Designing a minibinder against a cyanobacterial SRPBCC domain

The chemical problem at this site is that greasy and charged groups sit side by side. Methionines, valines and phenylalanines offer surface to bury, but glutamates, glutamines and an arginine lie among them, and a binder has to cover the first set without stranding the second. The target is an SRPBCC domain-containing protein from Cyanophyceae, and the binder is a helical chain of 72 residues.

Target sequence: MNTSSEDPLAIAQEIDIAASCTDVWQVLSDLAAHNSWNSAFHVEAAPTPLQPGAQVRICAAPDTDQARVFTAEILDVVAPTLLSWRGGQPGVFEGIHRFELYELEPQQTRLVNRETFSGEMAAEVLQMSRAALTAEFDVFNQALKHNVESVYG

Starting binder: MEEELKKERKYALKLLQKLIKFMKKARKEAAESDTSFEELTDPGSNFWWIFKIILKALIEVLRRIAEMRRRQ

Co-folded model of the target and the binder:
């Protein structure tokens, strides 16, 4: 894989989905429904309404020995192109997670699933965990693609 | 070899110092909130996940140091 990053404290994985940004957004932004399709993380408590400042409780990598629970704060809700949140342990290992949707064609969307990390232990945690976290991002991307294309395809 | 051993020992000390600092911070937070220490050290929490990762890194460095010392 020849992805190049000038930021060693970031992970980004992308996937192309055969659907419109609006259709992808409908699935992505319905956090309460994630548990029916999203094997990369479970939404333990979804905010109502979904808006900046709201909190979401997430269990990443559920049902594995890497499972971990945290509360994230919603930062951006810009339909149909950007959902983002801040999660993790402030000052120690914190991430800003961004789900970015780009229209390639009317029925072709590129998702960029990106996270930037900060905190006193971010470098060490990423040095040990980059491969596993990247795999989790890919699991999410494939699950979203599959669900959207099955519903709207 | 001697330069590599010195570098690995310094890195091991750095990781140990970070683990100690991390544990001290967790104890302080548990003392300052109604949240029990068990919740902050719950195996399912993000805190424990981070702790295990840094501990694994330290163990790997110590294993390398032990191997280098046997070659002397």
């Amino acid at each position: 894989m020849n992805t190049s990053s000038e930021d060693p404290l970031a992970i980004a994985q992308e996937i192309d989905i055969a659907a419109s940004c609006t259709d992808v957004w409908q699935v992505l932004s319905d956090l309460a429904a994630h548990n029916s399709w999203n094997s990369a993380f479970h939404v333990e408590a979804a905010p109502t309404p979904l808006q900046p400042g709201a909190q979401v409780r997430i269990c990443a990598a559920p049902d594995t020995d890497q499972a971990r629970v945290f509360t994230a704060e919603i930062l951006d809700v810009v339909a149909p192109t950007l959902l983002s949140w801040r999660g993790g342990q402030p000052g120690v290992f914190e991430g800003i997670h961004r789900f970015e949707l780009y229209e390639l064609e009317p029925q072709q969307t590129r998702l960029v699933n990106r996270e930037t990390f900060s905190g006193e232990m971010a470098a060490e945690v990423l040095q040990m965990s980059r491969a596993a976290l990247t795999a989790e991002f890919d699991v999410f991307n494939q699950a979203l693609k599959h669900n959207v294309e099955s519903v709207y395809g | 070899m001697e330069e590599e051993l010195k570098k690995e020992r310094k890195y091991a000390l750095k990781l140990l110092q970070k683990l100690i600092k991390f544990m001290k911070k967790a104890r302080k937070e548990a003392a300052e909130s109604d949240t029990s220490f068990e919740e902050l050290t719950d195996p399912g929490s993000n805190f424990w996940w981070i702790f295990k990762i840094i501990l694994k890194a330290l163990i790997e460095v110590l294993r390398r140091i032990a191997e280098m010392r046997r070659r002397q």

All structures and effects on binding here come from computation, with nothing measured. In the starting model, binder helix 1 meets the target around V92, E120, M121 and E124. Helix 3 lies against the target's F93 and its helical residues V125 and M128, while the loop leading into helix 3 pairs with the backbone of target V69. Each mutant is built on the best design so far, the working design, and compared with it. Swaps always refer to the binder.

1. The thing to know about K18R is that it leaves predicted binding about where it was. The helix 1 lysine forms a salt bridge with target E124 and a hydrogen bond to the backbone of E120. Arginine bridges to E120 instead and leans on M121. Trading one acidic partner for another seems to gain nothing, and lysine stays.

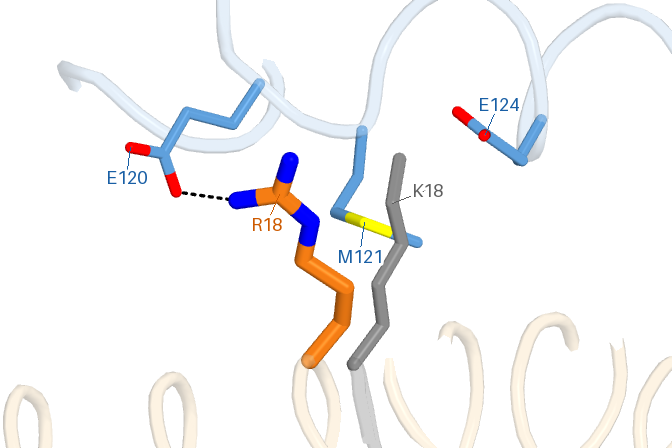
K18R near target E120, M121 and E124, with the old side chain in gray, the new one in orange and target residues in blue. Each close-up shows one of several predicted models, with close polar atoms joined by dashes; the description keeps to bonds found in a majority of the models.

2. For W49T, the predicted direction of binding is sharply downward. This helix 3 tryptophan hydrogen-bonds to target Q66 and spreads across R68, F93, V125, S129 and L133. The mutant has no reliable docked position, presumably because threonine is far too small to span that surface.

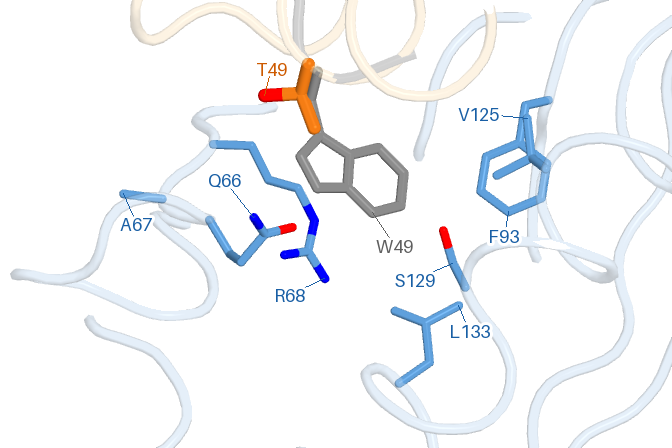
W49T laid onto the earlier pose, among target Q66, R68, F93, V125, S129 and L133.

3. It seems that I50K is very unfavorable to predicted binding. The isoleucine, next along helix 3, rests against target Q89 and F93. With lysine the complex cannot be modelled convincingly, so I can only infer that a charge is costly where a hydrocarbon covered an aromatic ring.

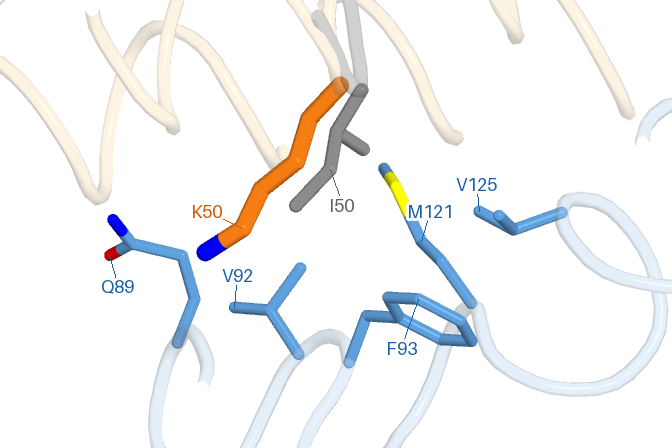
I50K laid onto the earlier pose, near target Q89, V92 and F93.

4. The G44Q/W49E mutant's predicted affinity drops steeply, again without a trustworthy binding mode. The loop glycine had shared a backbone hydrogen bond with target V69, and glutamate puts an acid where the indole covered F93, V125 and L133. Losing tryptophan could be enough to explain this, but the glycine swap's share is unknown.

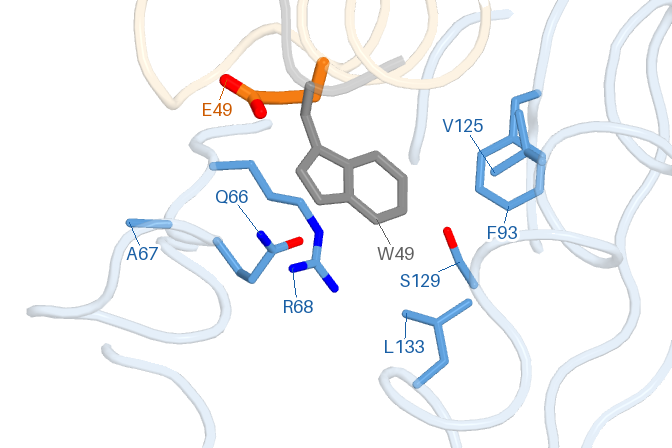
W49E laid onto the earlier pose, among target Q66, R68, F93, V125 and L133.

5. The affinity of N46Q/E60S is estimated to be higher than that of the working design. At the start of helix 3, glutamine keeps the asparagine's backbone hydrogen bond to target V69, and its longer side chain reaches R68 and F70. Farther along, E60 only grazed target M128, and serine makes no lasting contact. The added strand contact is the more visible explanation, though neither swap is tested alone. Both go into the working design.

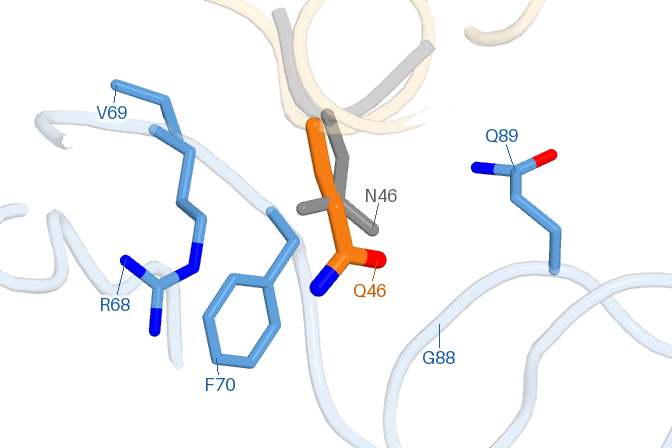
N46Q beside target R68, V69 and F70.

6. With D42P/S45G, computed binding comes out about equal to the working design. In this loop, the aspartate only brushes target R57, and proline has no persistent partner. Glycine skims target R68 and V69 just as serine did. Neither original side chain appears to contribute much, and the swaps are left behind.

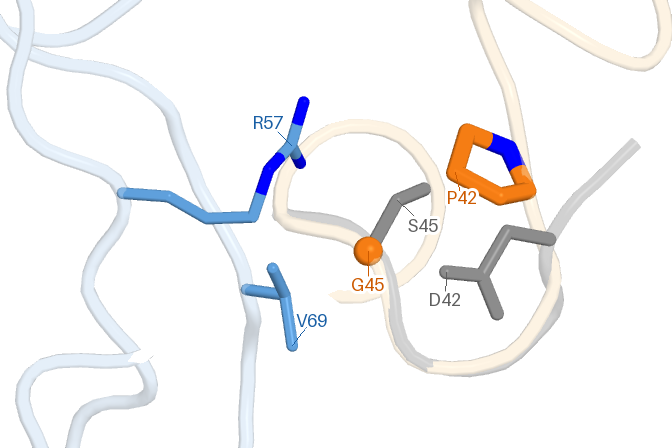
S45G and D42P, with target R57 and V69.

7. D34A leaves the predicted interaction essentially alone. Neither side chain at this helix 2 position holds on to the target. Elsewhere, binder K14 gains a salt bridge to target E124 and the tryptophan loses touch with L133, with no net benefit. The swap is not kept.

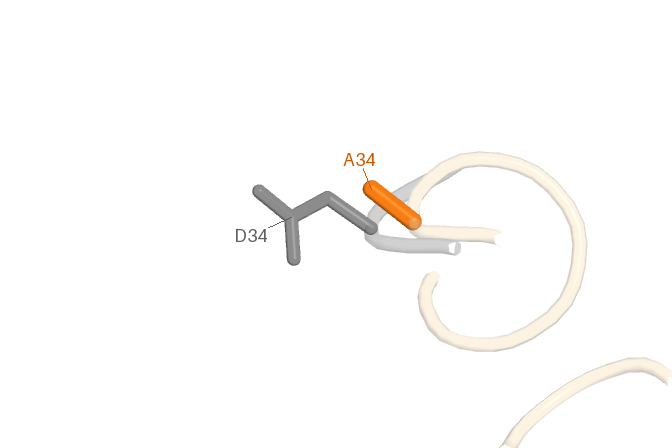
D34A, with no target residue close enough to draw.

8. For I53H, predicted binding moves neither up nor down. The helix 3 isoleucine lies against target V125 and M128; histidine keeps both and reaches S129. Hydrogen bonds appear elsewhere, while binder K18 loses its salt bridge to target E124. This spot evidently accepts a polar ring of similar bulk, but isoleucine stays.

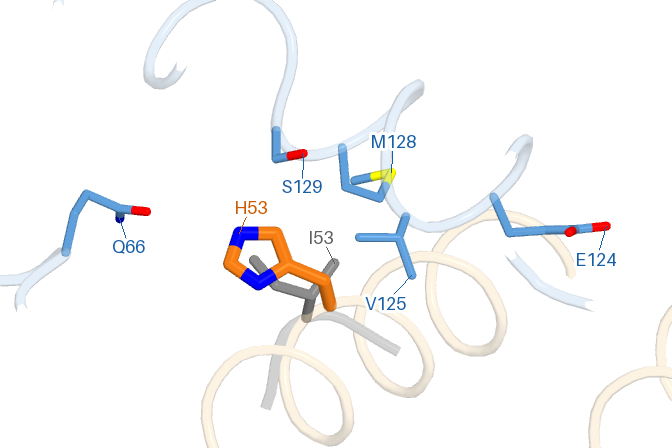
I53H beside target V125, M128 and S129.

9. It seems that K18F/P43I is unfavorable to modelled binding. Phenylalanine gives up the lysine's polar bonds to lie against target V92, E120 and M121, while binder K14 picks up the bridge to E124. Position 43 has no steady partner as either residue, yet its neighbor G44 loses the backbone bond to target V69. Removing proline may loosen the loop, but this pair cannot separate the two effects.

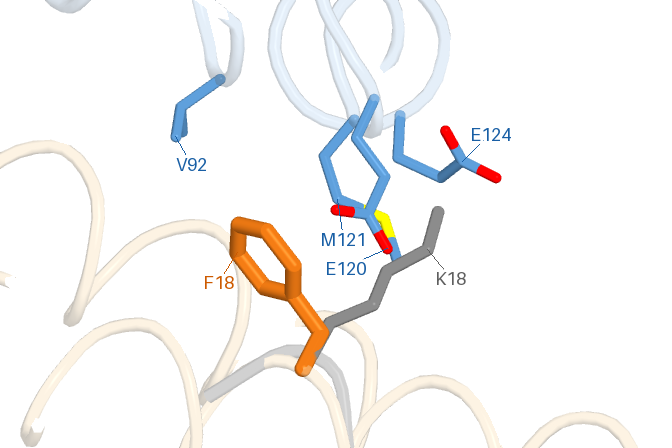
K18F among target V92, E120, M121 and E124.

10. The L15A/I54A mutant's predicted affinity falls a long way. In the working design, L15 on helix 1 touches target E124, and I54 on helix 3 touches M121 and E124. The alanines retain only a faint contact from position 54 to M121. Trimming both probably leaves a gap over the target helix and may also weaken the binder's own core.

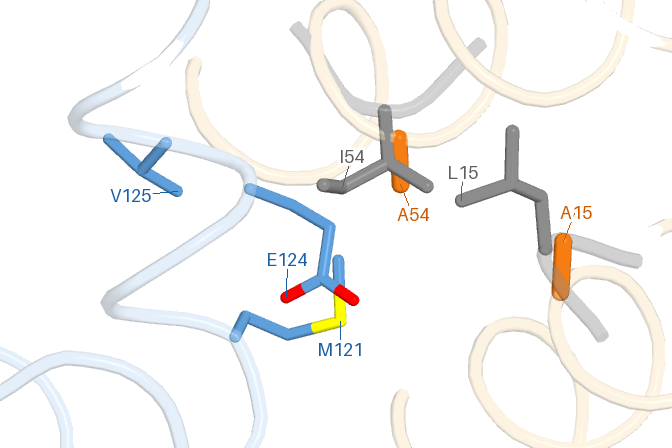
I54A and L15A, with target M121, E124 and V125.

11. The affinity of A57L is estimated to exceed that of the working design. The helix 3 alanine reaches only target M128. Leucine keeps that contact and extends to E124, plausibly covering the hydrocarbon part of the glutamate and filling space that a methyl group left open. It joins N46Q/E60S in the working design.

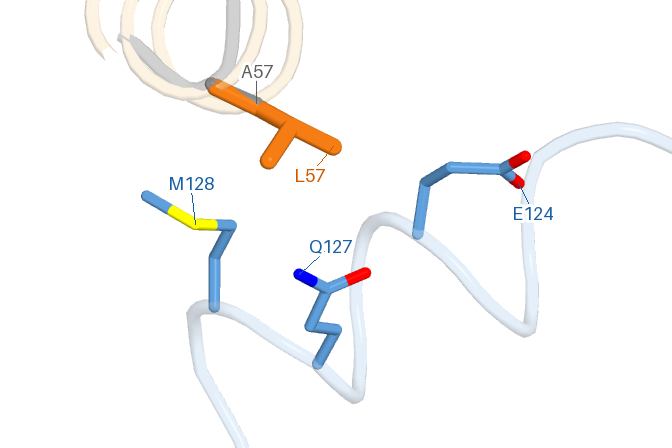
A57L beside target E124, Q127 and M128.

12. With T41E/W49Y, predicted binding comes out weaker. Position 41 in helix 2 has no regular target partner before or after. Tyrosine preserves the hydrogen bond to target Q66 and the contact with R68, but loses F93, V125, S129 and L133. I suspect the smaller ring, though there are two swaps here.

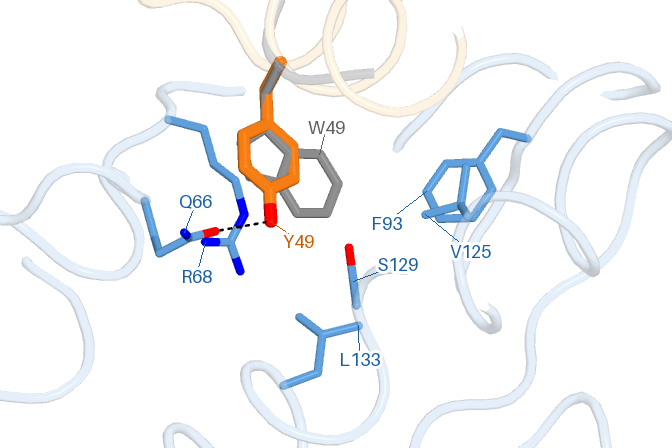
W49Y among target Q66, R68, F93, V125, S129 and L133.

13. W49Y/A66K weakens the predicted interaction. Binder position 66, late in helix 3, stays off the target as alanine or lysine. Tyrosine now retains only target R68, and the hydrogen bond that binder E39 makes to target Q89 in the working design also goes. Suspicion again falls on the tyrosine.

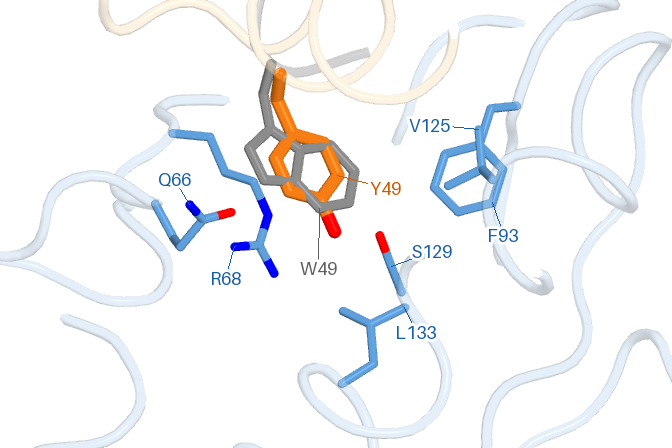
W49Y with target Q66, R68 and F93 nearby.

14. For W49Y alone, the predicted direction is downward. Tyrosine again holds only target R68, and binder Q46 loses its backbone bond to target V69. This isolates the swap: it is enough to cause a loss, probably because a single ring cannot reach the nonpolar patch that the indole covers.

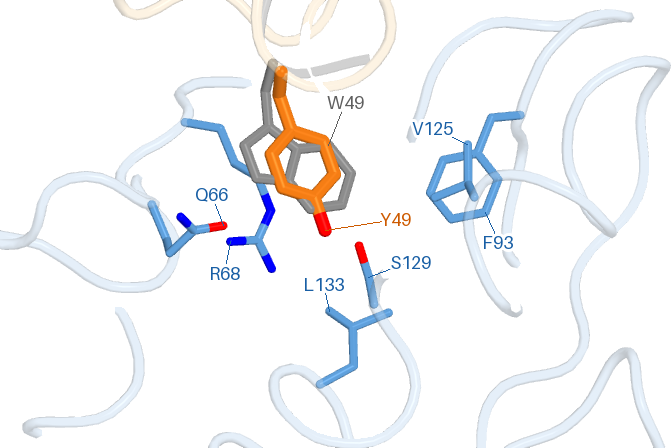
W49Y with target R68, F93, V125 and L133.

15. It seems that K18F by itself is inconsequential for predicted binding. Phenylalanine again exchanges polar bonds for contact with target V92, E120 and M121, and binder K14 bridges to E124, which may compensate. That points toward P43I as the trouble in mutant 9, although the working design has changed since then. Lysine is retained.

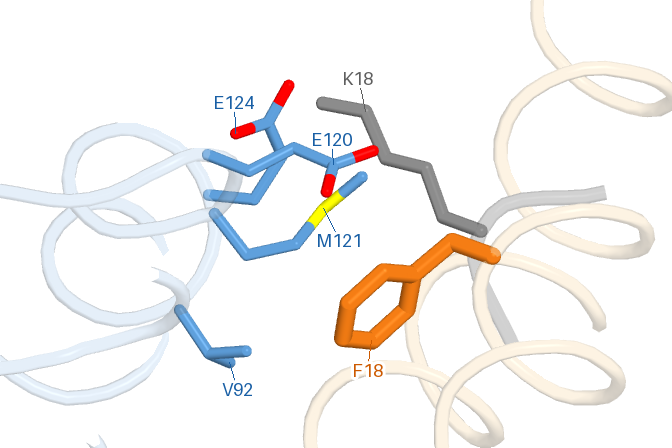
K18F beside target V92, E120, M121 and E124.

16. The L19F/Q46P mutant's computed affinity decreases greatly. On helix 1, leucine was only just in reach of target M121, and phenylalanine makes no stable contact. Proline sits against target V69 and Q89 but gives up the glutamine's contacts with R68 and F70, along with the backbone bond to V69. Proline has no amide hydrogen to donate, which makes it the likelier culprit, though a bulkier residue 19 could also disturb the fold.

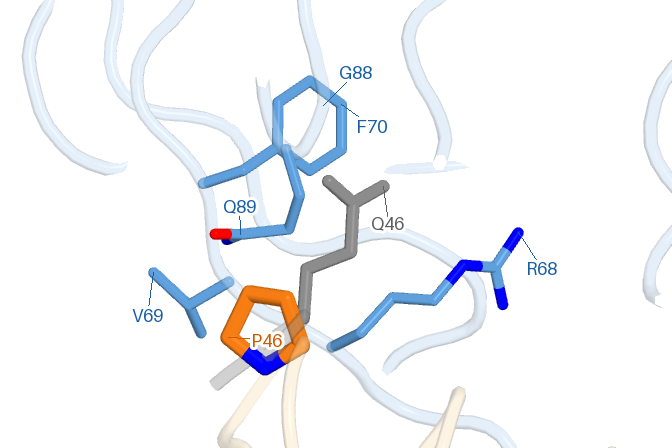
Q46P near target R68, V69, F70 and Q89.

17. The affinity of E39D/W49Y is estimated to be lower than that of the working design. Shortening the helix 2 acid replaces its hydrogen bond to target Q89 with glancing contacts to Q89 and R57. Tyrosine touches target R68 and finds a hydrogen bond to S129, but still misses the nonpolar patch. Since W49Y loses ground alone, the cost of E39D is unclear.

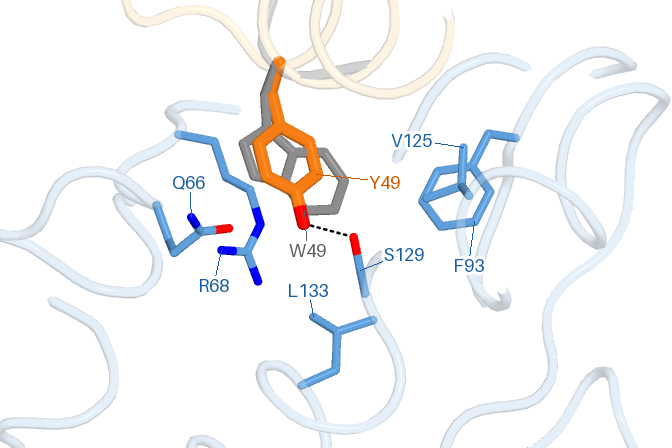
W49Y among target Q66, R68, F93 and S129.

18. With R71E, predicted binding comes out about the same. This position at the end of helix 3 has no sustained target contact with either charge. Binder K18 and F22 pick up target M121 and Q89 respectively, to no apparent effect, and the swap is not adopted.

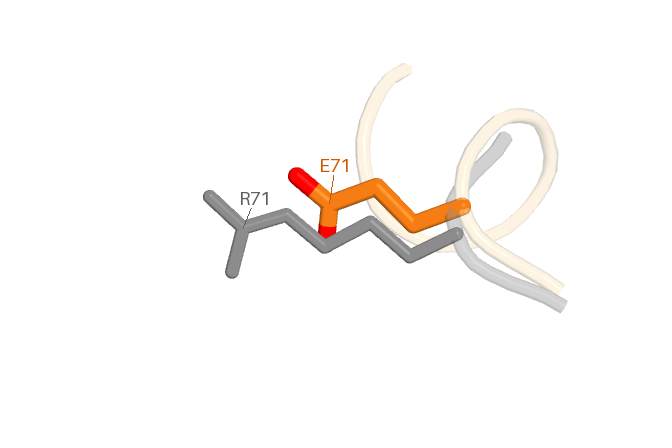
R71E, with no target residue near enough to be shown.

19. The thing to know about W49V is that it greatly weakens the predicted interaction. Valine keeps only target R68, losing the hydrogen bond to Q66 and the rest of the tryptophan's footprint. Being hydrophobic is apparently not enough here without size and reach.

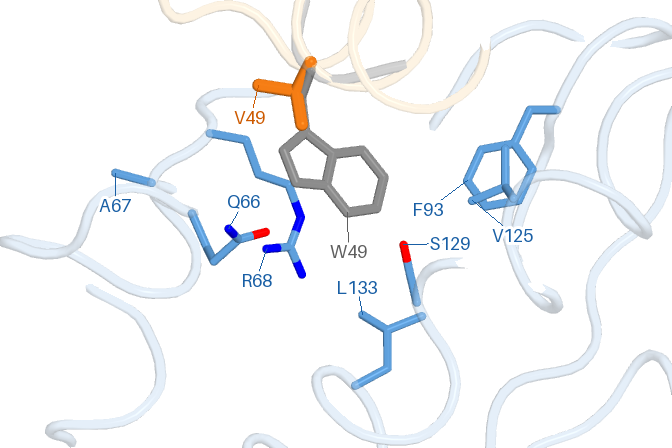
W49V among target Q66, R68, F93, V125, S129 and L133.

The best design is mutant 11, which carries N46Q/A57L/E60S. It is predicted to bind far better than the starting design, and its interface is modelled with confidence.

Final binder: MEEELKKERKYALKLLQKLIKFMKKARKEAAESDTSFEELTDPGSQFWWIFKIILKLLISVLRRIAEMRRRQ

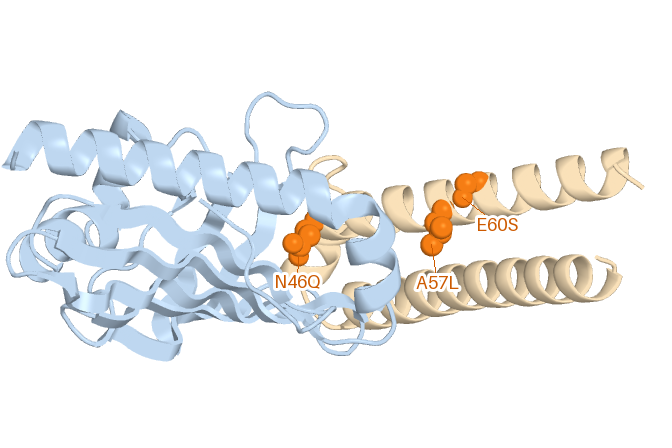
The final complex, with the target in pale blue, the binder in pale orange and side chains that differ from the start as orange spheres.

The predictions favor an interface carried mainly by binder helix 3. Position 49 wants tryptophan, which bonds to target Q66 while covering F93, V125 and L133; tyrosine falls short, and small side chains fare much worse. Position 50 favors a nonpolar residue against target F93. Along the target helix, the models favor leucine at 57, accept isoleucine or histidine at 53, and prefer bulk in the L15 and I54 pair. At the target strand, they favor backbone bonds from binder 44 and 46 to V69, with glutamine at 46 reaching R68 and F70, a gain seen only together with E60S.

Helix 1 supplies lysines to target E120 and E124, though position 18 also takes arginine or phenylalanine. The swaps tried at 34, 42, 45 and 71 offer no predicted gain. What the predictions argue against is replacing W49, putting lysine at 50 or trimming 15 and 54 together, and, less certainly, introducing proline at 46 or removing it from 43.